Biochemist: The target is the ribonuclease P protein component from Planctomycetota.

Target sequence: MSDFSFDRSRRLLKKIEFDRVFARRRSAGDGMLILYACENNLPHSRIGLVVSRKAGNAVIRNRWKRCLREAFRLAQQQLPLGLDLVALPRAGATPTMPRVQQSLRSLSDRLARQLS

Starting binder: QEEEDDSEEEFEFMQSELLILHKFLVEQLRRSGKHNELADRAERGVKESGSADGFIPVLFEYWD

This is the structural model for those sequences.
């Protein structure tokens, strides 16, 4: 049995944590989402989600949240630097696991290179 | 349907996240000196709609 739940230790949950990420002013984007990042001092990465009403109706927004959480969970071993990430889905993009997974991995790699 | 993450608490947190991003977006737009109209639109978008996500169209326009 594996723990695939979105663990609170892997979420950004406080306003100051989002403030710190946005204040770093490092972002990357593609047709699926915009990703912000900053360094943390943890042995792992964390993610915060900003899924606005502009991303779609409730069904679409919940699909975004599930895809982003799963993609993050799968990508954690491939982010050797501890990063705090904030993901913001673009309006009009269709959240499917392959696309979200590819975008999150690609954008995270770009941001990790910028910050290292 | 699927409302696991649509609690009242989560909605309120999302609003606070959006306001933080809004603040930094406006600061970024004004820093360049080239995007003051976009910054004004971002501020009006939130003020006129009364919703924290009222600036999101400006964010995407700037990014594109």
């Amino acid at each position: 049995m594996s723990d695939f739940s979105f663990d609170r230790s892997r979420r950004l949950l406080k306003k100051i944590e989002f403030d710190r990420v946005f204040a770093r002013r490092r972002s990357a984007g593609d047709g699926m989402l915009i990703l912000y990042a900053c360094e943390n001092n943890l042995p792992h990465s964390r993610i915060g989600l900003v899924v606005s009403r502009k991303a779609g109706n409730a069904v679409i927004r919940n699909r975004w949240k599930r895809c982003l959480r799963e993609a993050f969970r799968l990508a954690q071993q491939q982010l050797p630097l501890g990063l705090d990430l904030v993901a913001l889905p673009r309006a009009g993009a269709t959240p499917t696991m392959p696309r979200v997974q590819q975008s999150l991995r690609s954008l995270s790699d770009r941001l990790a290179r910028q910050l290292s | 349907q699927e409302e696991e993450d649509d609690s009242e608490e989560e909605f309120e947190f999302m609003q606070s996240e959006l306001l933080i991003l809004h603040k930094f977006l406006v600061e970024q737009l004004r820093r360049s000196g080239k995007h003051n109209e976009l910054a004004d639109r971002a501020e009006r978008g939130v003020k006129e709609s009364g919703s924290a996500d009222g600036f999101i169209p400006v964010l995407f326009e700037y990014w594109d």

All structures and binding outcomes here are computed rather than measured.

Will the target be bound less tightly after the binder edits I20K, F24Y and D53E?

Structural biologist: Yes, far less tightly, by prediction. In the starting binder, Ile20 and Phe24 both rest against target Asp19 and Phe22, while Asp53 hydrogen-bonds to the backbone of target Arg53. The mutant has no reliable placement, so its contacts are unknown. A charged lysine may suit the surface around Phe22 poorly, but no single edit can be blamed. The start remains the working design.

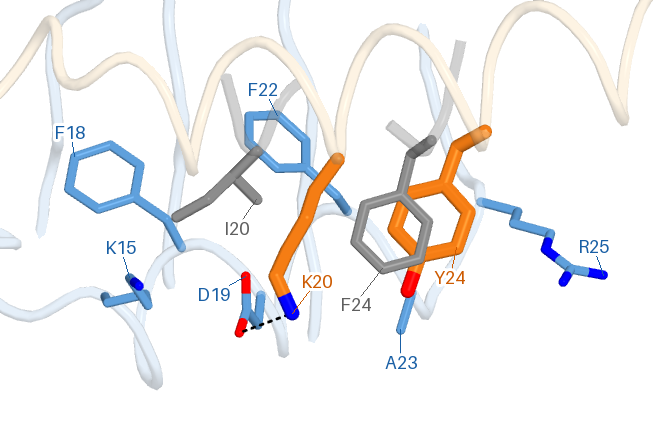
F24Y and I20K near target Lys15, Asp19, Phe22 and Ala23, with old side chains gray, new ones orange and target residues blue. Only one of the repeated predictions is pictured each time, with dashes for its possible hydrogen bonds; the description keeps to bonds found in a majority of the models.

Biochemist: True or false: the L59N, D64Q mutant binds less tightly than the working design.

Structural biologist: True, predicted binding is much weaker, and neither edit is kept. Binder Leu59 lies against target Ile34 and Leu88, and binder Asp64 forms a salt bridge with target Arg90. How the mutant sits is uncertain, though a polar asparagine is plausibly a poor partner for those two hydrophobic strand residues.

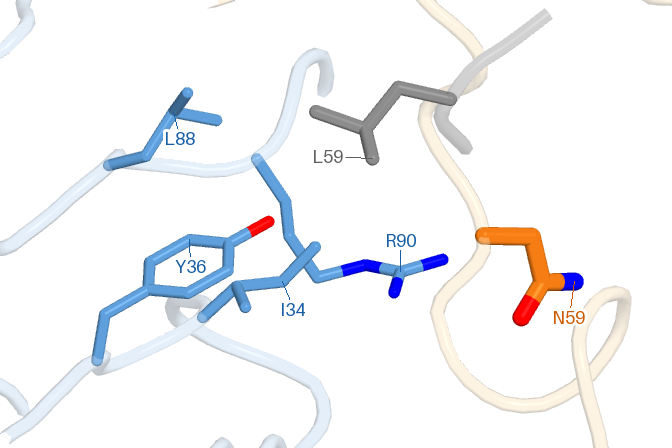
L59N, overlaid on the earlier design's pose, near target Ile34, Tyr36 and Leu88.

Biochemist: Relative to the working design, is D64L alone a tighter or a looser binder?

Structural biologist: Looser, in the prediction, so it is dropped. Leucine at the binder's C-terminus cannot form the salt bridge with target Arg90, and no dependable arrangement emerges. A greasy side chain may be ill suited to this polar spot.

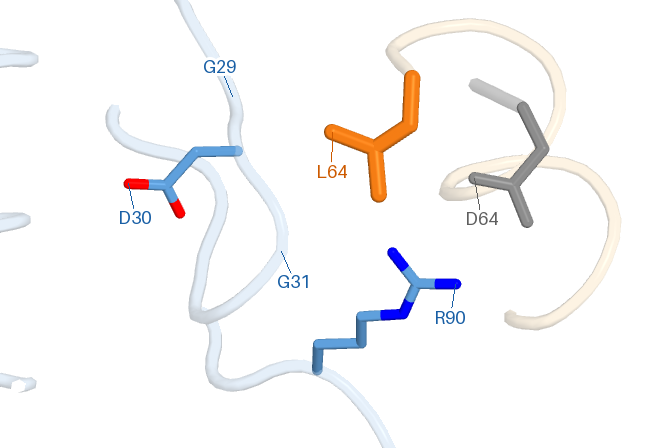
D64L beside target Gly29, Asp30 and Arg90.

Biochemist: Will the target be bound less tightly after F11E and D53R?

Structural biologist: Yes, the expected loss is large, and both are discarded. Binder Phe11 leans on target Arg53, and binder Asp53 touches target Arg53 and Lys54. The new contacts cannot be trusted, but removing an aromatic surface and bringing a positive charge to a basic patch could each be costly.

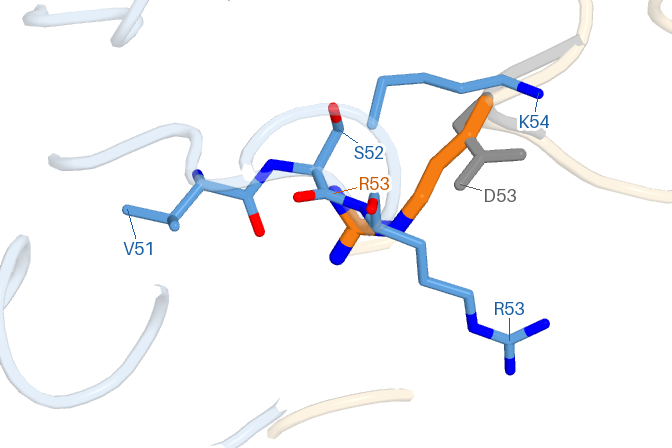
D53R, superimposed on the earlier design's pose, near target Ser52, Arg53 and Lys54.

Biochemist: True or false: E3N with F13W weakens binding.

Structural biologist: True, as modelled, so the working design stands. Binder Glu3 only grazes target Asn62, whereas Phe13, in the binder's first helix, nestles against target Leu13, Lys14 and Phe18. Tryptophan may be too bulky there, although the mutant's position is unresolved and the two edits are not separated.

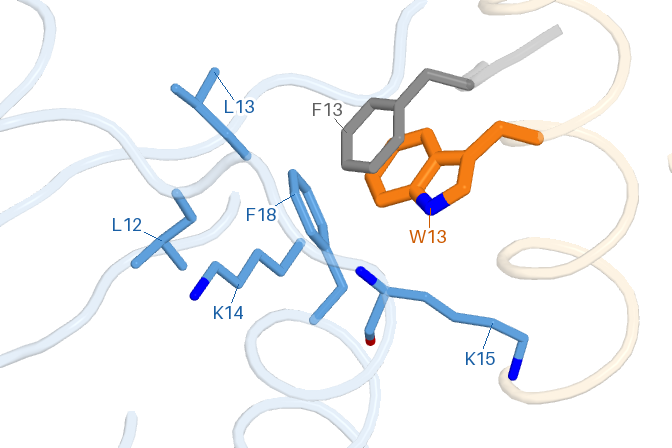
F13W among target Leu13, Lys14, Lys15 and Phe18.

Biochemist: Is the F13Y, R31T, L59E mutant tighter or looser than the working design?

Structural biologist: Far looser, by computation, and nothing carries forward. It removes binder Arg31 from beside the like-charged target Arg25, but also adds a hydroxyl to the ring by target Phe18 and swaps the leucine facing target Ile34 and Leu88 for an acid. With no credible bound arrangement, harm to those hydrophobic contacts is only an inference.

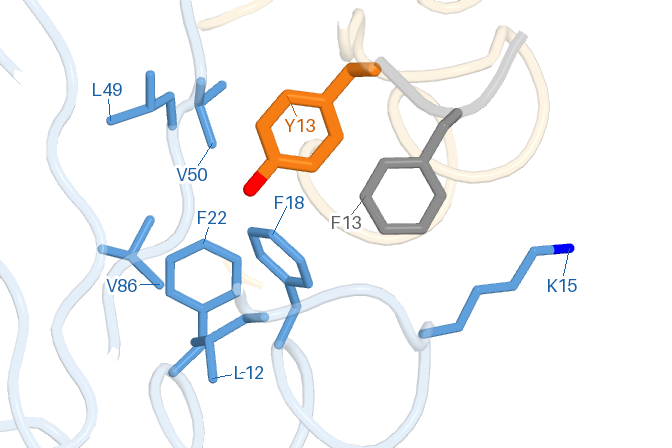
F13Y, laid onto the earlier design's pose, with target Lys15, Phe18, Phe22 and Val50.

Biochemist: Will the target be bound less tightly after F24H?

Structural biologist: No, it is predicted to be bound more tightly. Phe24, in the binder's first helix, rests on target Asp19, Phe22 and Ala23. Histidine stays against Phe22 and Ala23, hydrogen-bonds to Asp19 and adds a backbone hydrogen bond with target Arg25. A ring that can donate a hydrogen bond seems to suit this partly polar site. F24H enters the working design.

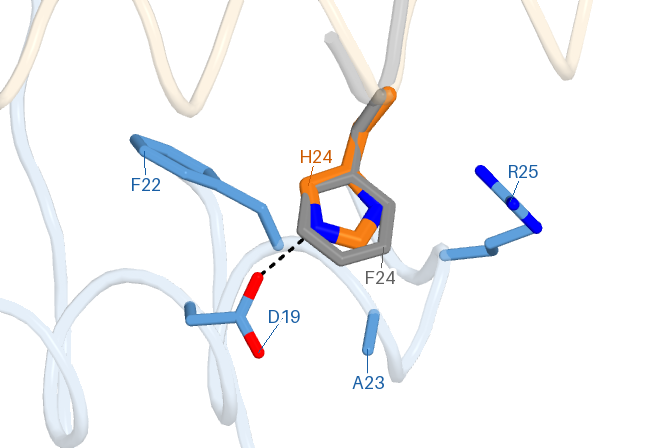
F24H beside target Asp19, Phe22, Ala23 and Arg25.

Biochemist: True or false: adding E17Q and R31E makes binding less tight.

Structural biologist: False; modelled binding is tighter, and both are kept. Binder Glu31 forms a salt bridge with target Arg25, turning a likely repulsion into an attraction. Binder Glu17 touches target Phe18 and Val50; glutamine retains only Phe18, but removes a charge from hydrophobic surroundings. Either edit, or both, could account for the gain.

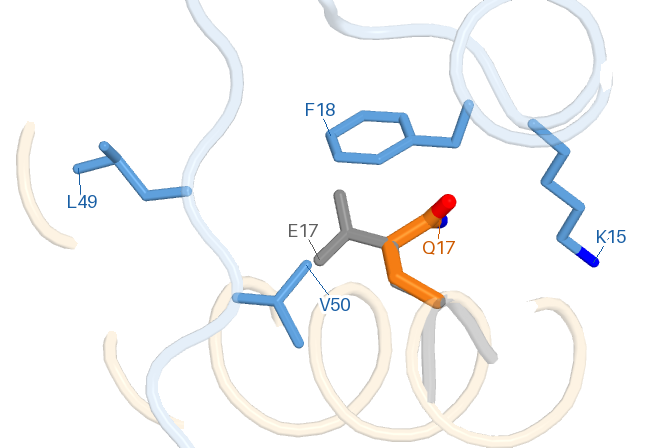
E17Q near target Lys15, Phe18 and Val50.

Biochemist: Relative to this working design, is Q17I tighter or looser?

Structural biologist: Tighter, by prediction, so it is adopted. Where binder Gln17 meets only target Phe18, isoleucine reaches Lys15, Phe18 and Phe22 along the target helix. Better hydrophobic packing probably outweighs the loss of binder Lys23's salt bridge with target Asp19 and binder Ile20's contact with target Lys15.

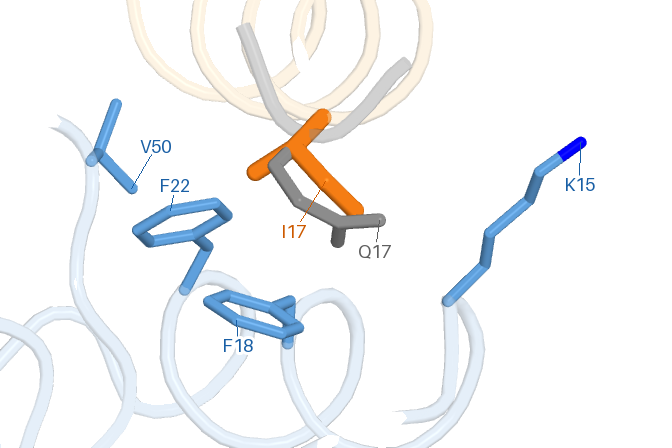
Q17I among target Lys15, Phe18, Phe22 and Val50.

Biochemist: Will the target be bound less tightly after D5E and W63I?

Structural biologist: No, computed binding is tighter, and both carry forward. Binder Glu5, like the aspartate, touches target Ala58 and pairs with target Arg61. Binder Trp63 covers target Ser27, Ala28 and Ile34, while isoleucine keeps only Ile34, and binder Phe60 loses target Ala91. These contacts do not explain the improvement.

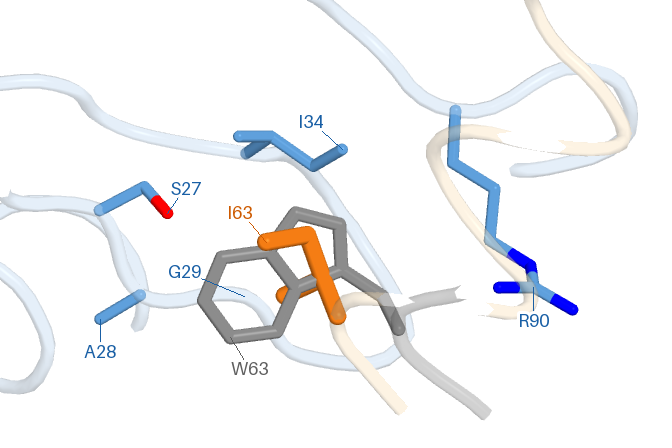
W63I near target Ser27, Ala28 and Ile34.

Biochemist: True or false: the L59Y mutant binds less tightly than the working design.

Structural biologist: True, by a wide predicted margin, so leucine stays. Leu59, in the binder's third helix, sits against target Ile34, but tyrosine finds no lasting partner. Binder Ile56 also loses target Lys54, and binder Ile63 loses Ile34. The larger ring probably fits poorly and unsettles its neighbours.

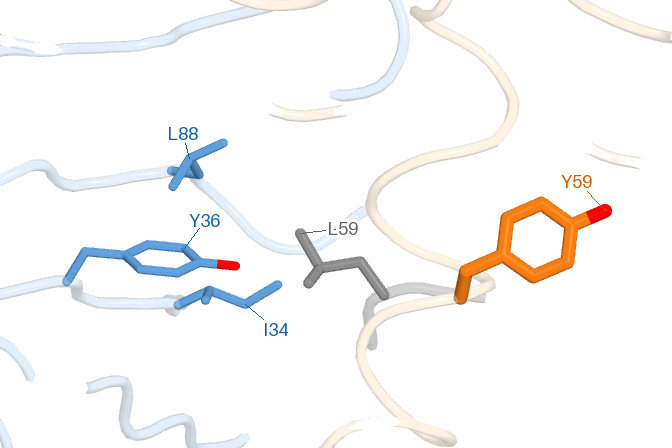
L59Y with target Ile34, Tyr36 and Leu88.

Biochemist: Does E5K with L21I give a tighter or a looser binder?

Structural biologist: Looser, as modelled, and neither is retained. Binder Lys5 gives up the glutamate's contacts with target Ala58 and Arg61, as might be expected from a charge reversal beside arginine. Binder residue 21 keeps target Phe22 but trades Tyr36 for Val50. Salt bridges elsewhere also change, so the cause may be shared.

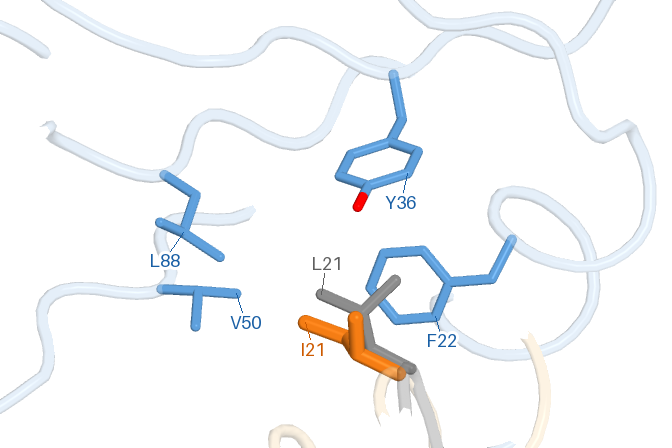
L21I among target Phe22, Tyr36, Val50 and Leu88.

Biochemist: Will the target be bound less tightly after H24Y?

Structural biologist: No, about equally tightly in the prediction, so the binder keeps His24. Tyrosine likewise hydrogen-bonds to target Asp19 and lies against target Phe22 and Ala23, with some reshuffling of contacts elsewhere. That supports the idea that this site favors a ring bearing a hydrogen-bond donor.

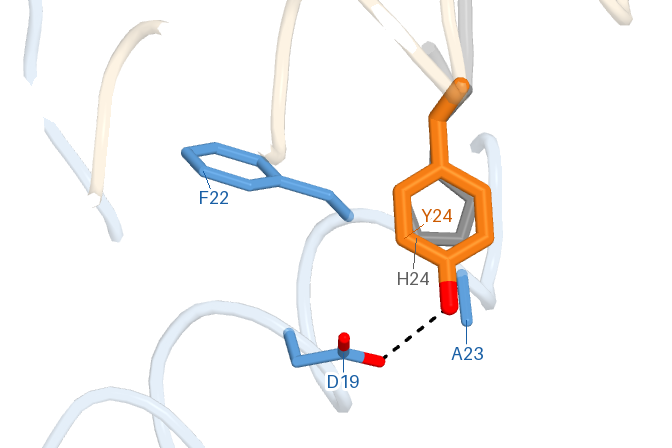
H24Y beside target Asp19, Phe22 and Ala23.

Biochemist: True or false: L59K loosens binding.

Structural biologist: True, expected affinity falls sharply, and the edit is rejected. Lysine loses the leucine's contact with target Ile34 and makes no stable replacement. The binder shifts, its Phe60 leaving target Ile34 and Arg90 and its Ile56 leaving target Lys54. This hydrophobic strand surface appears to tolerate charge badly.

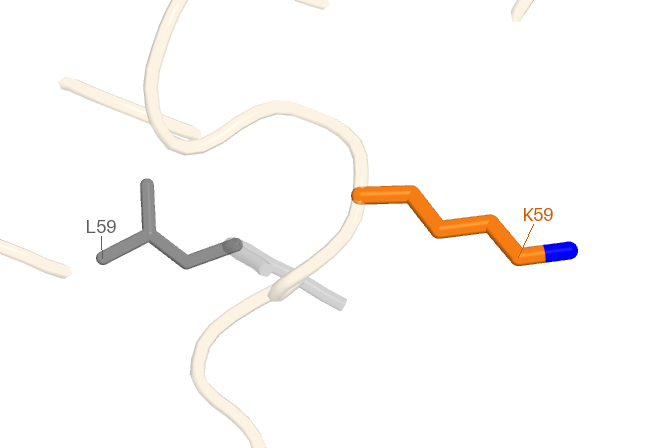
L59K, with the old binder laid onto the new pose and no target residue near enough to draw.

Biochemist: Relative to the working design, is the Q1E, E2S, D64Q mutant tighter or looser?

Structural biologist: Tighter, by computation, and all three are kept. Binder Gln1 has no steady partner, but Glu1 lies against target Val59, Asn62 and Arg63, hydrogen-bonds to the Arg63 backbone and forms a salt bridge with target Arg66. Binder residue 2 goes from brushing Val59 to a backbone hydrogen bond with Asn62. Binder Gln64 gives up the salt bridge with target Arg90, while binder Phe60 and Ile63 gain backbone hydrogen bonds to that arginine. Anchoring the N-terminus plausibly helps, though no edit is isolated.

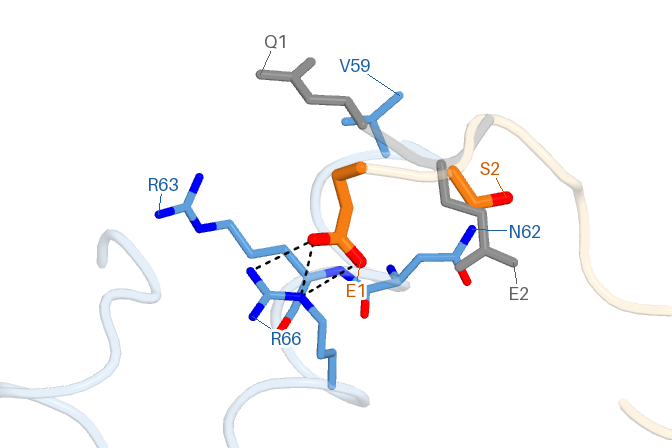
Q1E and E2S near target Val59, Asn62, Arg63 and Arg66.

Biochemist: Will the target be bound less tightly after F13D?

Structural biologist: Yes, predicted binding is weaker, so phenylalanine stays. Binder Phe13 spans target Leu13, Lys14, Lys15 and Phe18, whereas aspartate merely skims Leu13, and binder Glu1 loses contacts too. Despite the nearby lysines, this site seems to reward nonpolar surface over negative charge.

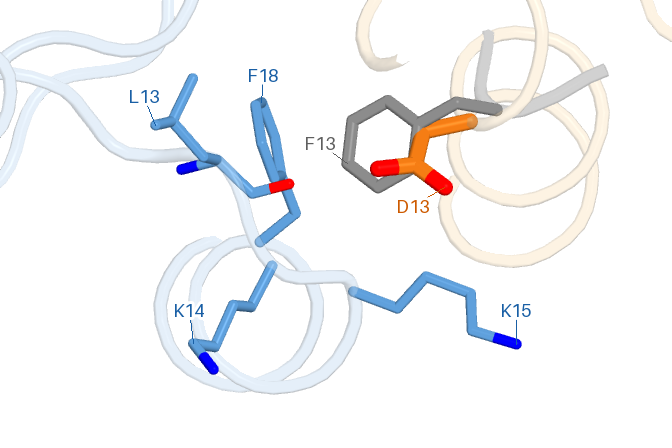
F13D with target Leu13, Lys14, Lys15 and Phe18.

Biochemist: True or false: the L18Y, I56M, L59I mutant binds less tightly than the working design.

Structural biologist: False; modelled binding is roughly equal, and the working design is unchanged. Binder Tyr18 keeps the leucine's contacts with target Val50 and Ser52, and binder residue 56 moves from target Lys54 to Ser52. Binder Ile59 holds target Ile34 while exchanging Leu88 for Tyr36, suggesting that a similarly sized aliphatic side chain is acceptable there.

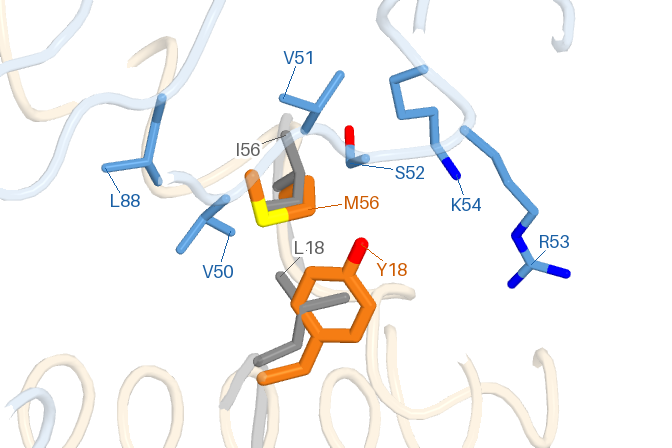
L18Y and I56M near target Val50, Ser52 and Lys54.

Biochemist: Which design comes out best overall?

Structural biologist: The one carrying Q1E, E2S, D5E, E17I (by way of glutamine), F24H, R31E, W63I and D64Q. It is predicted to bind far more tightly than the start, with a confidently modelled interface.

Its sequence: ESEEEDSEEEFEFMQSILLILHKHLVEQLRESGKHNELADRAERGVKESGSADGFIPVLFEYIQ

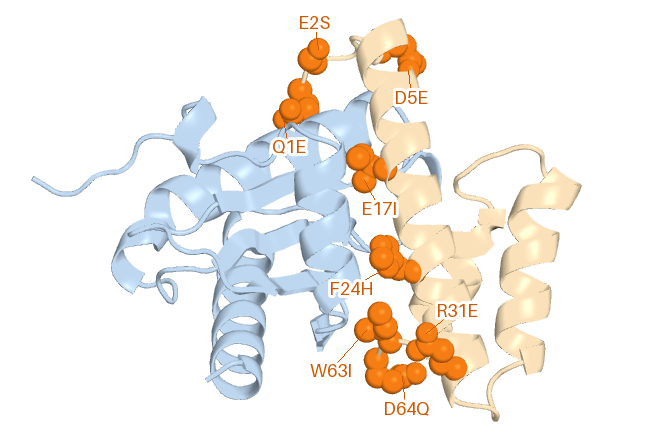
The whole final complex, with the target pale blue, the binder pale orange and side chains that differ from the start as orange spheres.

Biochemist: What does this target want from a binder?

Structural biologist: The predictions favor a hydrophobic centre with acidic edges. On the binder's first helix, Phe13, Ile17, Ile20 and Leu21 cover the surface around target Phe18 and Phe22, while Met14 and Leu18 meet target Val50. Binder position 24 does well with histidine or tyrosine, rings that can hydrogen-bond to target Asp19.

Binder Leu59, Phe60 and Ile63 gather on target Ile34. Position 59 looks especially demanding, favoring leucine or perhaps isoleucine: tyrosine and lysine each cause a large predicted loss, as do combinations containing asparagine or glutamate there.

Around this centre, acids at binder positions 1, 5, 6 and 31 pair with target Arg66, Arg61, Lys65 and Arg25, respectively. The predictions argue against aspartate at binder position 13 and leucine at 64 and, less certainly because those edits come in combinations, against positive charges at 5, 31 and 53, which face the target's own basic residues.